# Changes to a minibinder against a bacterial HEPN domain-containing protein

Target, a bacterial HEPN domain-containing protein: MANKQNAIEWLKKGYHDLSSARLLYAADHYTDTIANDLQQAIEKILKSFLAYENREIKRTHNLIEIYELVTSHIQIEEHHVRILAIATAYHAKDRYPGPVDLPPKEQVKEVLDFGEALFSKVCGILDVDEKEII

Starting binder: SEERAEKREEIAEYIERARDKIQDALDRGEFTSEDIREILLDIADAYDDFADYDGDDPDLYREAEDTFAMYDEAQ

Computed backbone of the complex, before any changes:
């Protein structure tokens, strides 16, 4: 049984993270913080399909793994799969502060743009009015 | 600890698998859609495991970064 309301709850949480990333990016904030918000946003947006199906929601942060579980709902361009790998790394950078550099701002913008488009696309696929979430 | 050593080996294995797949695709002279998917999944799995890794191994993390760069340059 499809559960649109369950999916909406996940989309709401994903949007909060996306909105945070958007605001922080506009404020020229530290890119590692923005990047972490983006990984969380994309994760929750993709997991909304699992919620819609009332499926077990895995605790993974690997965005490609999650995407592979939901390819029956959404197909992204092959060149955008690379963005999922980039965003997956964002969670590791938050938890492993070693000598790695902060994510480049241009890369973060690319991931932000992808996240914005993904949110709108998923809302369309699930027939969710974005105004109910925003 | 044993758990830490196991996690490190798992990460190293993902990195090695990704590098092997990149080299195999280079040797064939083409990256198929399946090659791309499997390589990026291995790299992403390494990153995901680093999120739970409580050790201090910046060299291993740089190997993951270098492998992603190797992928970008190869295709």
């Amino acid at each position: 049984m499809a559960n649109k309301q369950n999916a909406i709850e996940w989309l709401k949480k994903g949007y909060h993270d996306l909105s945070s990333a958007r605001l922080l990016y506009a404020a020229d904030h530290y890119t590692d913080t923005i990047a972490n918000d983006l990984q969380q946003a994309i994760e929750k947006i993709l997991k909304s399909f699992l919620a819609y199906e009332n499926r077990e929601i895995k605790r993974t942060h690997n965005l490609i793994e999650i995407y592979e579980l939901v390819t029956s709902h959404i197909q992204i361009e092959e060149h955008h799969v690379r963005i999922l790998a980039i965003a997956t790394a964002y969670h590791a950078k938050d938890r492993y502060p070693g000598p790695v550099d902060l994510p480049p701002k241009e890369q973060v913008k690319e991931v932000l743009d992808f996240g914005e488009a993904l949110f709108s696309k998923v809302c369309g696929i699930l027939d969710v009015d974005e105004k109910e979430i925003i | 600890s044993e758990e830490r050593a196991e996690k490190r080996e798992e990460i190293a294995e993902y990195i090695e698998r990704a590098r092997d797949k990149i080299q195999d695709a280079l040797d064939r002279g083409e990256f198929t859609s399946e090659d791309i998917r499997e390589i990026l999944l291995d790299i992403a799995d390494a990153y995901d495991d680093f999120a739970d890794y409580d050790g201090d191994d910046p060299d291993l993390y740089r190997e993951a970064e270098d492998t992603f760069a190797m992928y970008d340059e190869a295709q």

Nothing was tested at the bench, and all structures and effects on binding are a model's predictions.

Round 1. Leu40Gln replaced a leucine in binder helix 2 that rested against target Val81 and Arg82. Introducing it was predicted to lower binding sharply. The variant could not be placed reliably on the target, probably because a polar amide was a poor substitute in a hydrophobic contact. The starting design remained the current lead.

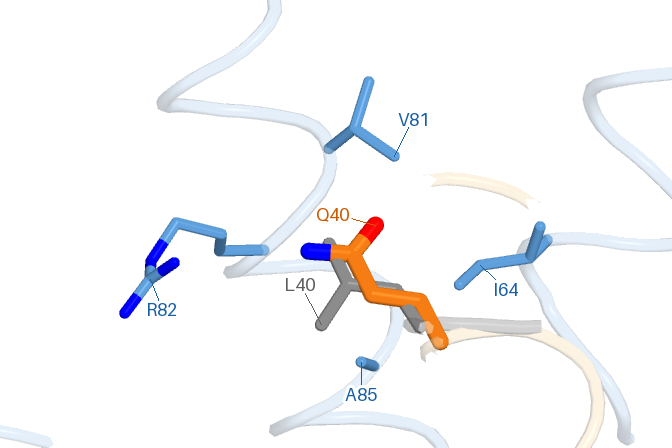
Leu40Gln beside target Ile64, Val81, Arg82 and Ala85, with the old side chain gray, the new one orange and target residues blue. Dashes in these pictures mark polar contacts in a single prediction; the discussion ignores those that don't recur across predictions.

Round 2. Phe68Arg changed a helix 3 residue whose ring lay across target Arg82, Ala85 and Ile86. Relative to the current lead, it made a far poorer predicted binder and was dropped. No dependable bound arrangement emerged. The change likely both uncovered a nonpolar patch and brought positive charge close to target Arg82.

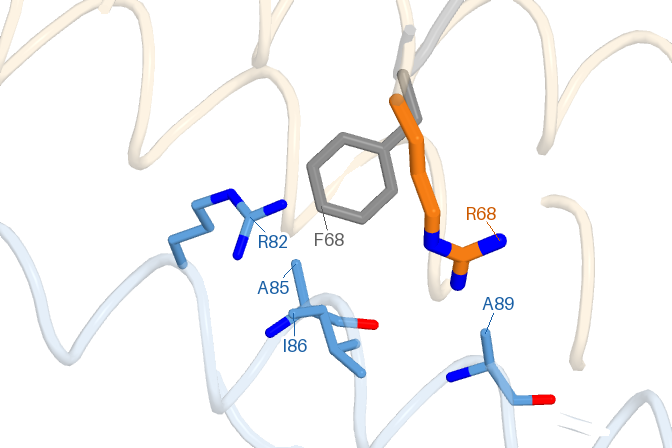
Phe68Arg, overlaid on the earlier design's pose, with target Arg82, Ala85, Ile86 and Ala89.

Round 3. Ser33Gly removed a helix 2 serine that hydrogen-bonded to target Glu78. The change was predicted to be neutral for binding and was not kept. Glycine only grazed Glu78, which suggested that the hydrogen bond contributed little.

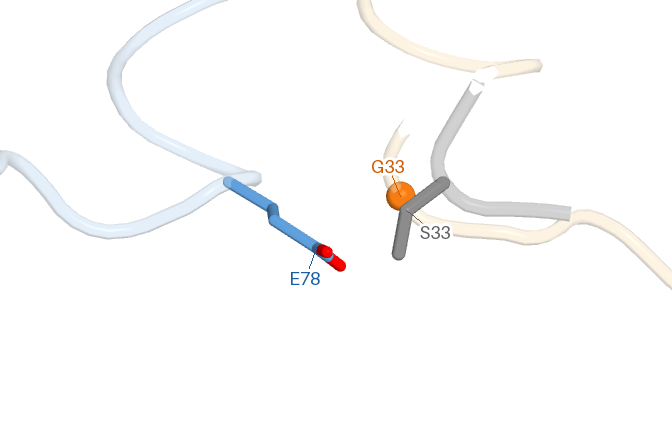
Ser33Gly beside target Glu78.

Round 4. Ala44Lys replaced a helix 2 alanine whose methyl group sat against target Ile64 and Thr88. Introducing lysine was expected to weaken binding greatly, so alanine stayed. The model found no convincing complex, probably because the site had no room for a long, charged side chain.

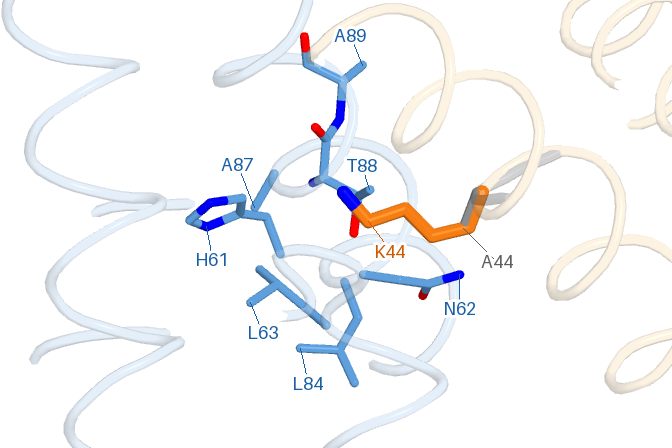
Ala44Lys, overlaid on the earlier design's pose, with target residues including Asn62, Leu84 and Thr88.

Round 5. Tyr61Leu changed a helix 3 tyrosine that contacted target Tyr96 and Val100. It made a better predicted binder, which became the current lead. Leucine only brushed Tyr96, but binder Asp48 gained contact with target His61, and binder Ala51 with target Ala92. The smaller side chain may have let helix 2 settle more snugly.

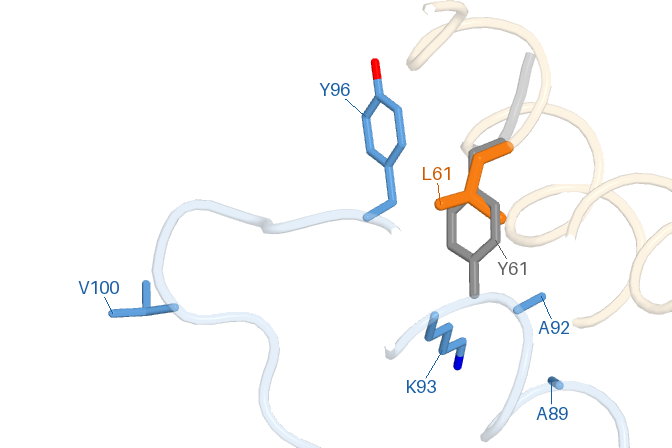
Tyr61Leu with target Ala89, Ala92, Lys93, Tyr96 and Val100.

Round 6. Ala51Gly trimmed a helix 2 residue that touched target Ala92 and made a backbone hydrogen bond with target Arg95. The change was predicted to be detrimental and was set aside. The hydrogen bond survived, but the Ala92 contact disappeared. Binder Leu40 also lost target Ala85, while binder Tyr47 gained target Thr88. The missing methyl group and glycine's low helix propensity were both plausible causes.

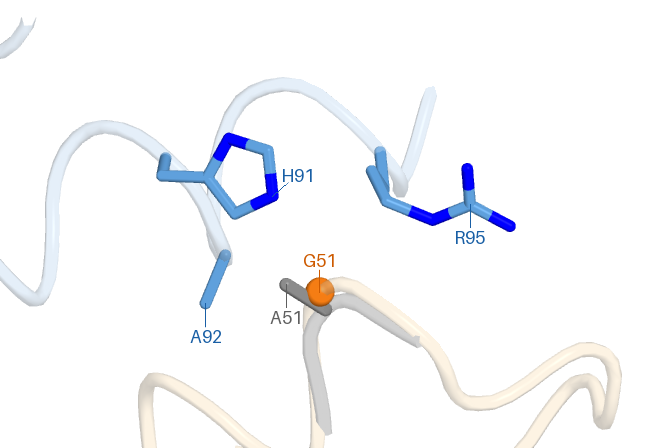
Ala51Gly with target His91, Ala92 and Arg95.

Round 7. Tyr47Asn replaced a helix 2 ring that lay along target Ala89, Ala92 and Lys93. Introducing it lowered computed binding steeply, and tyrosine was retained. The binder's placement became uncertain, presumably because a short, polar side chain could not cover that stretch of target helix.

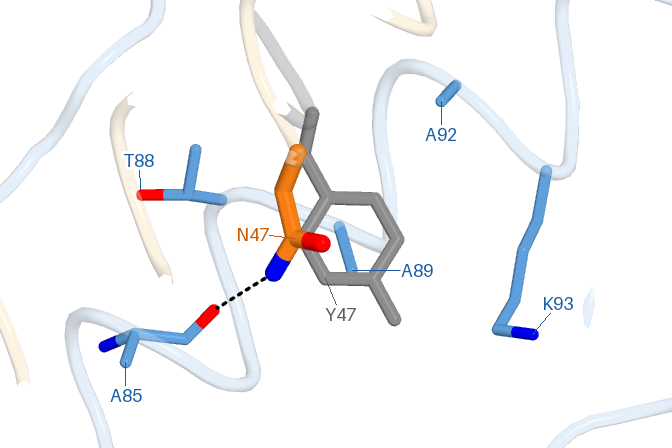
Tyr47Asn with target Ala85, Thr88, Ala89, Ala92 and Lys93.

Round 8. Arg37Phe changed a helix 2 arginine that leaned on target Glu68 and formed a salt bridge with it. Relative to the current lead, it made a better predicted binder and was carried forward. The ring still touched Glu68 and also reached target Ile64 and Tyr67. Broader nonpolar packing apparently outweighed the lost charge pair.

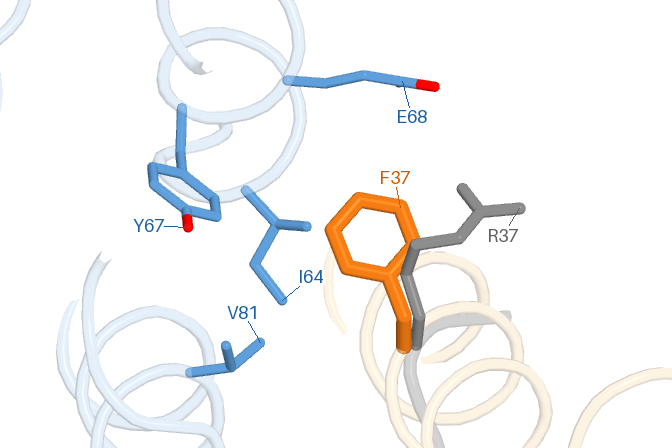
Arg37Phe with target Ile64, Tyr67, Glu68 and Val81.

Round 9. Ala44Val and Asp56Asn were made together. Binder Ala44 touched target Ile64 and Thr88, while Asp56, in the loop between helices 2 and 3, hydrogen-bonded to target Tyr96. The pair was predicted to be strongly detrimental and was discarded. Valine added contacts with target Asn62 and Ala85, Asn56 held no lasting contact, and binder Asp57 lost its backbone hydrogen bond to Tyr96. Crowding by the branched valine or a loosened loop could have been responsible, but the two were not separated.

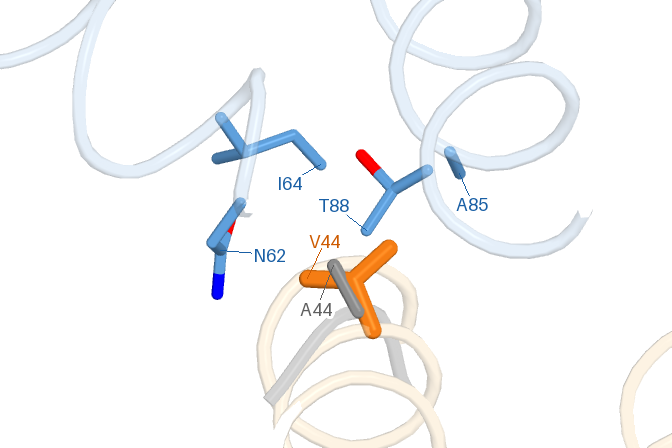
Ala44Val with target Asn62, Ile64, Ala85 and Thr88.

Round 10. Ile36Asn replaced a helix 2 isoleucine resting on target Glu78. Introducing it left predicted binding about the same, and the current lead stood. Asparagine hydrogen-bonded to Glu78 and binder Phe37 reached target Val81, while the binder loop lost hydrogen bonds to target Tyr96. Gains and losses may have roughly cancelled.

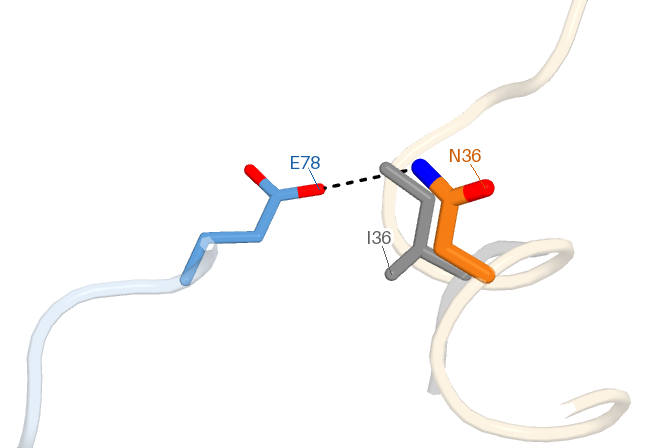
Ile36Asn beside target Glu78.

Round 11. Glu65Asp shortened an acidic side chain in binder helix 3 that formed a salt bridge with target Lys93. It made a better binder in the model and joined the current lead. Aspartate kept the salt bridge, while binder Asp48 lost a hydrogen bond to target Thr60 and binder Pro58 lost contact with target Tyr96. These contacts did not explain the gain.

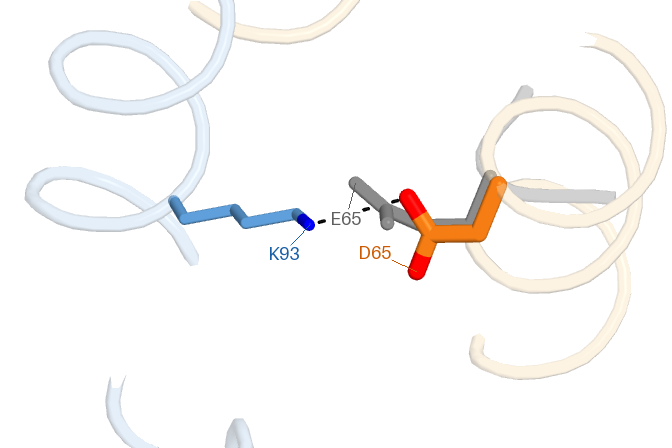
Glu65Asp beside target Lys93.

Round 12. Asp45Ser was paired with Gly55Ala. Asp45, in binder helix 2, hydrogen-bonded to target Asn62 and sat near target Glu65, while Gly55 in the binder loop skimmed target Tyr96 and Pro97. The pair was predicted to be beneficial, and both changes were kept. Serine preserved the hydrogen bond, and Ala55 still made only glancing contact. Binder Ala44 gained target Ala85, and binder Asp56 gained target Gly98. Relief of repulsion between the two acids was a plausible reason, as was a stiffer loop, but neither change was tested alone.

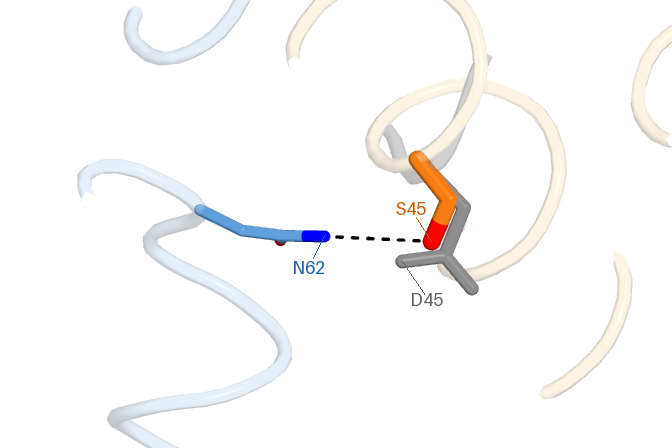
Asp45Ser beside target Asn62.

Round 13. Phe50Asn removed a helix 2 ring that packed against target Tyr96. Introducing it was predicted to reduce binding greatly, so phenylalanine stayed. Asparagine made no persistent target contact, and binder Asp56 lost both its hydrogen bond to Tyr96 and its contact with target Gly98. The aromatic pairing had probably helped position Tyr96 against the binder loop.

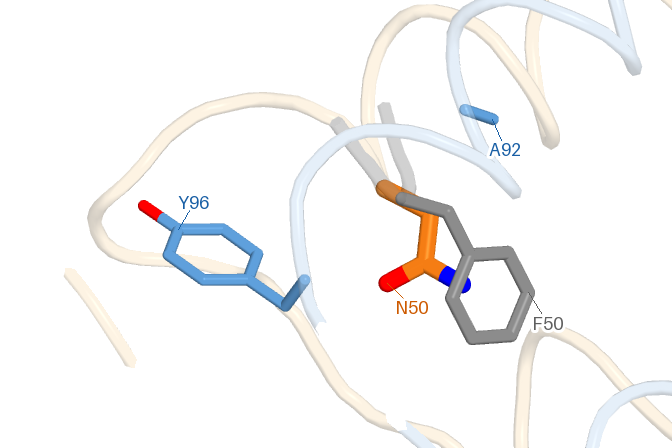
Phe50Asn with target Ala92 and Tyr96.

Round 14. Asp65Leu replaced the binder's salt-bridge partner for target Lys93. Relative to the current lead, it made a poorer predicted binder and was not adopted. Leucine lay against target Lys93 and Val100, and binder Asp57 lost its backbone hydrogen bond to target Tyr96. Nonpolar contact apparently could not make up for the charge pair here.

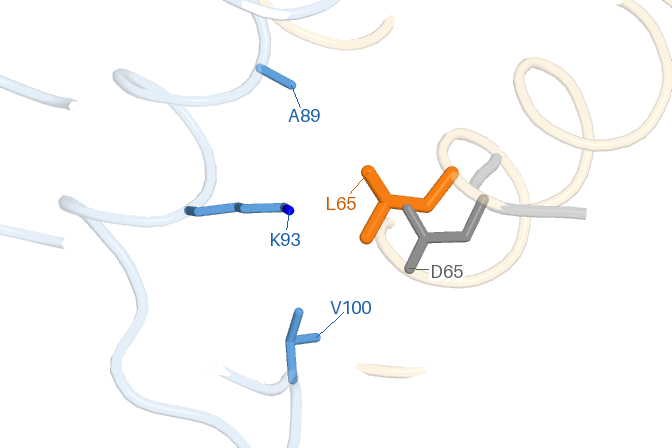
Asp65Leu with target Ala89, Lys93 and Val100.

Round 15. Ala44Phe changed the helix 2 alanine now nestled among target Ile64, Ala85 and Thr88. It was predicted to be highly detrimental and was rejected. No trustworthy bound structure resulted. Together with the lysine and valine variants, this suggested that the helices met too closely here for a larger side chain.

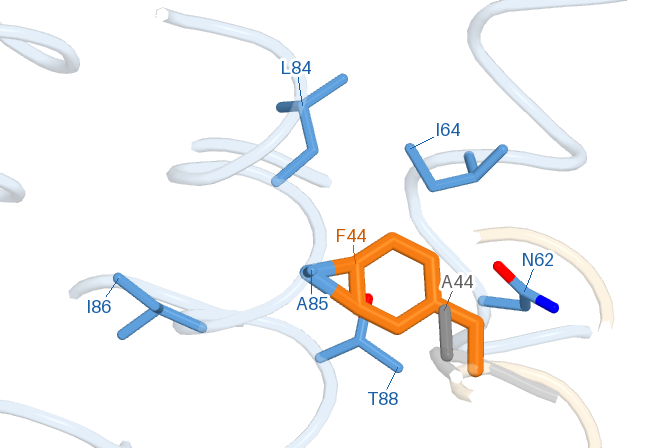
Ala44Phe with target Asn62, Ile64, Leu84, Ala85, Ile86 and Thr88.

Round 16. Phe37Met replaced the helix 2 ring that covered target Ile64, Tyr67 and Glu68. Introducing it left modelled binding essentially intact, and the current lead kept phenylalanine. Methionine held on to Tyr67 and Glu68, while binder Leu40 picked up Ile64. The position seemed to favor hydrophobic bulk without requiring a ring.

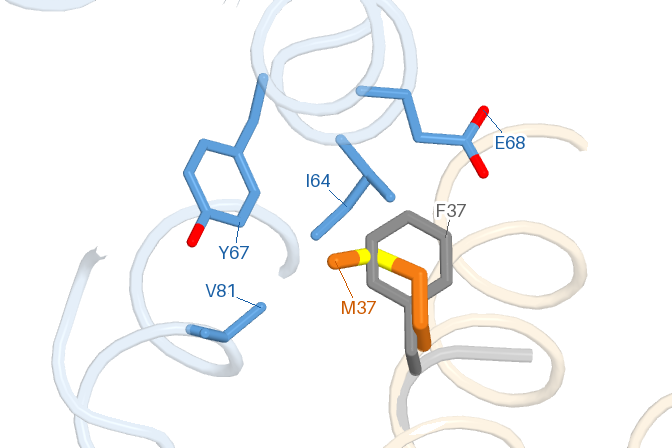
Phe37Met with target Ile64, Tyr67, Glu68 and Val81.

Round 17. Asp56Ser and Leu61Ser were combined. Asp56 in the binder loop hydrogen-bonded to target Tyr96 and touched target Gly98, while Leu61 in helix 3 now rested on Tyr96. Relative to the current lead, the pair made a much poorer predicted binder and was dropped. Both serines only grazed Tyr96, and Ser61 also brushed target Lys93. A looser hold on Tyr96 was the likely cause, though each change's share was unknown.

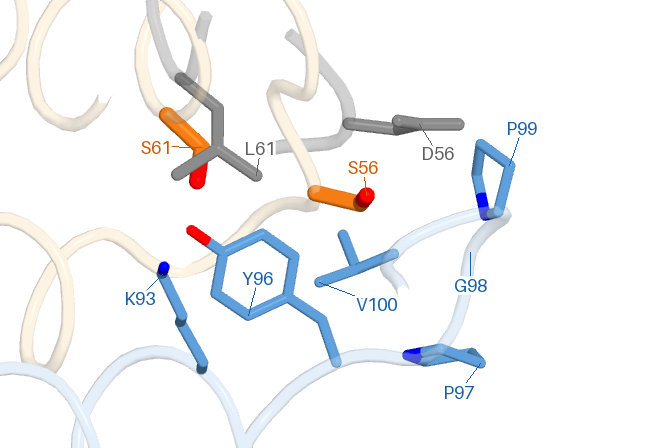
Asp56Ser and Leu61Ser with target Lys93 and Tyr96 through Val100.

The best design overall came from round 12 and carried Arg37Phe, Asp45Ser, Gly55Ala, Tyr61Leu and Glu65Asp. It was predicted to bind far better than the starting binder, with a confidently modelled interface.

Final binder: SEERAEKREEIAEYIERARDKIQDALDRGEFTSEDIFEILLDIASAYDDFADYDADDPDLLREADDTFAMYDEAQ

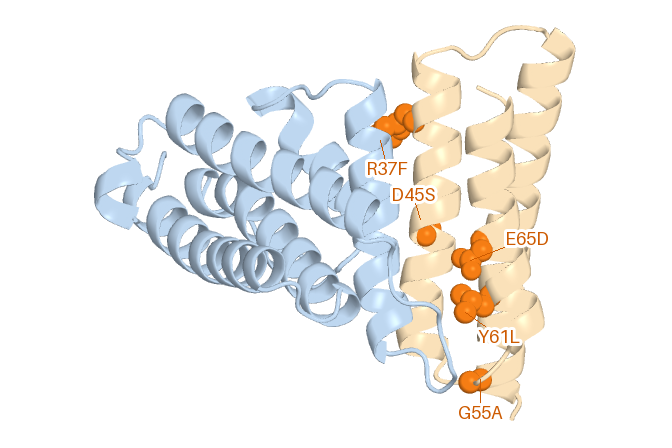
The final complex, with the target pale blue, the binder pale orange and side chains that differ from the start as orange spheres.

The predictions favored a hydrophobic binder face, with Leu40, Tyr47 and Phe68 along the target helix bearing Val81, Ala85 and Ala89, and Phe50 against target Tyr96. Alanine suited the close approaches at binder positions 44 and 51. Position 37 did best with a large nonpolar side chain, either phenylalanine or methionine, and position 61 did better with leucine than tyrosine.

Around that face, the predictions favored an acid at binder position 65, preferably aspartate, opposite target Lys93. On the evidence of paired changes only, they also favored an uncharged hydrogen-bonding residue at binder position 45 and aspartate at 56. Binder positions 33 and 36 tolerated the changes tried. The changes to avoid were small polar or charged replacements for the large hydrophobic side chains, added bulk at 44, glycine at 51 and loss of the acid at 65.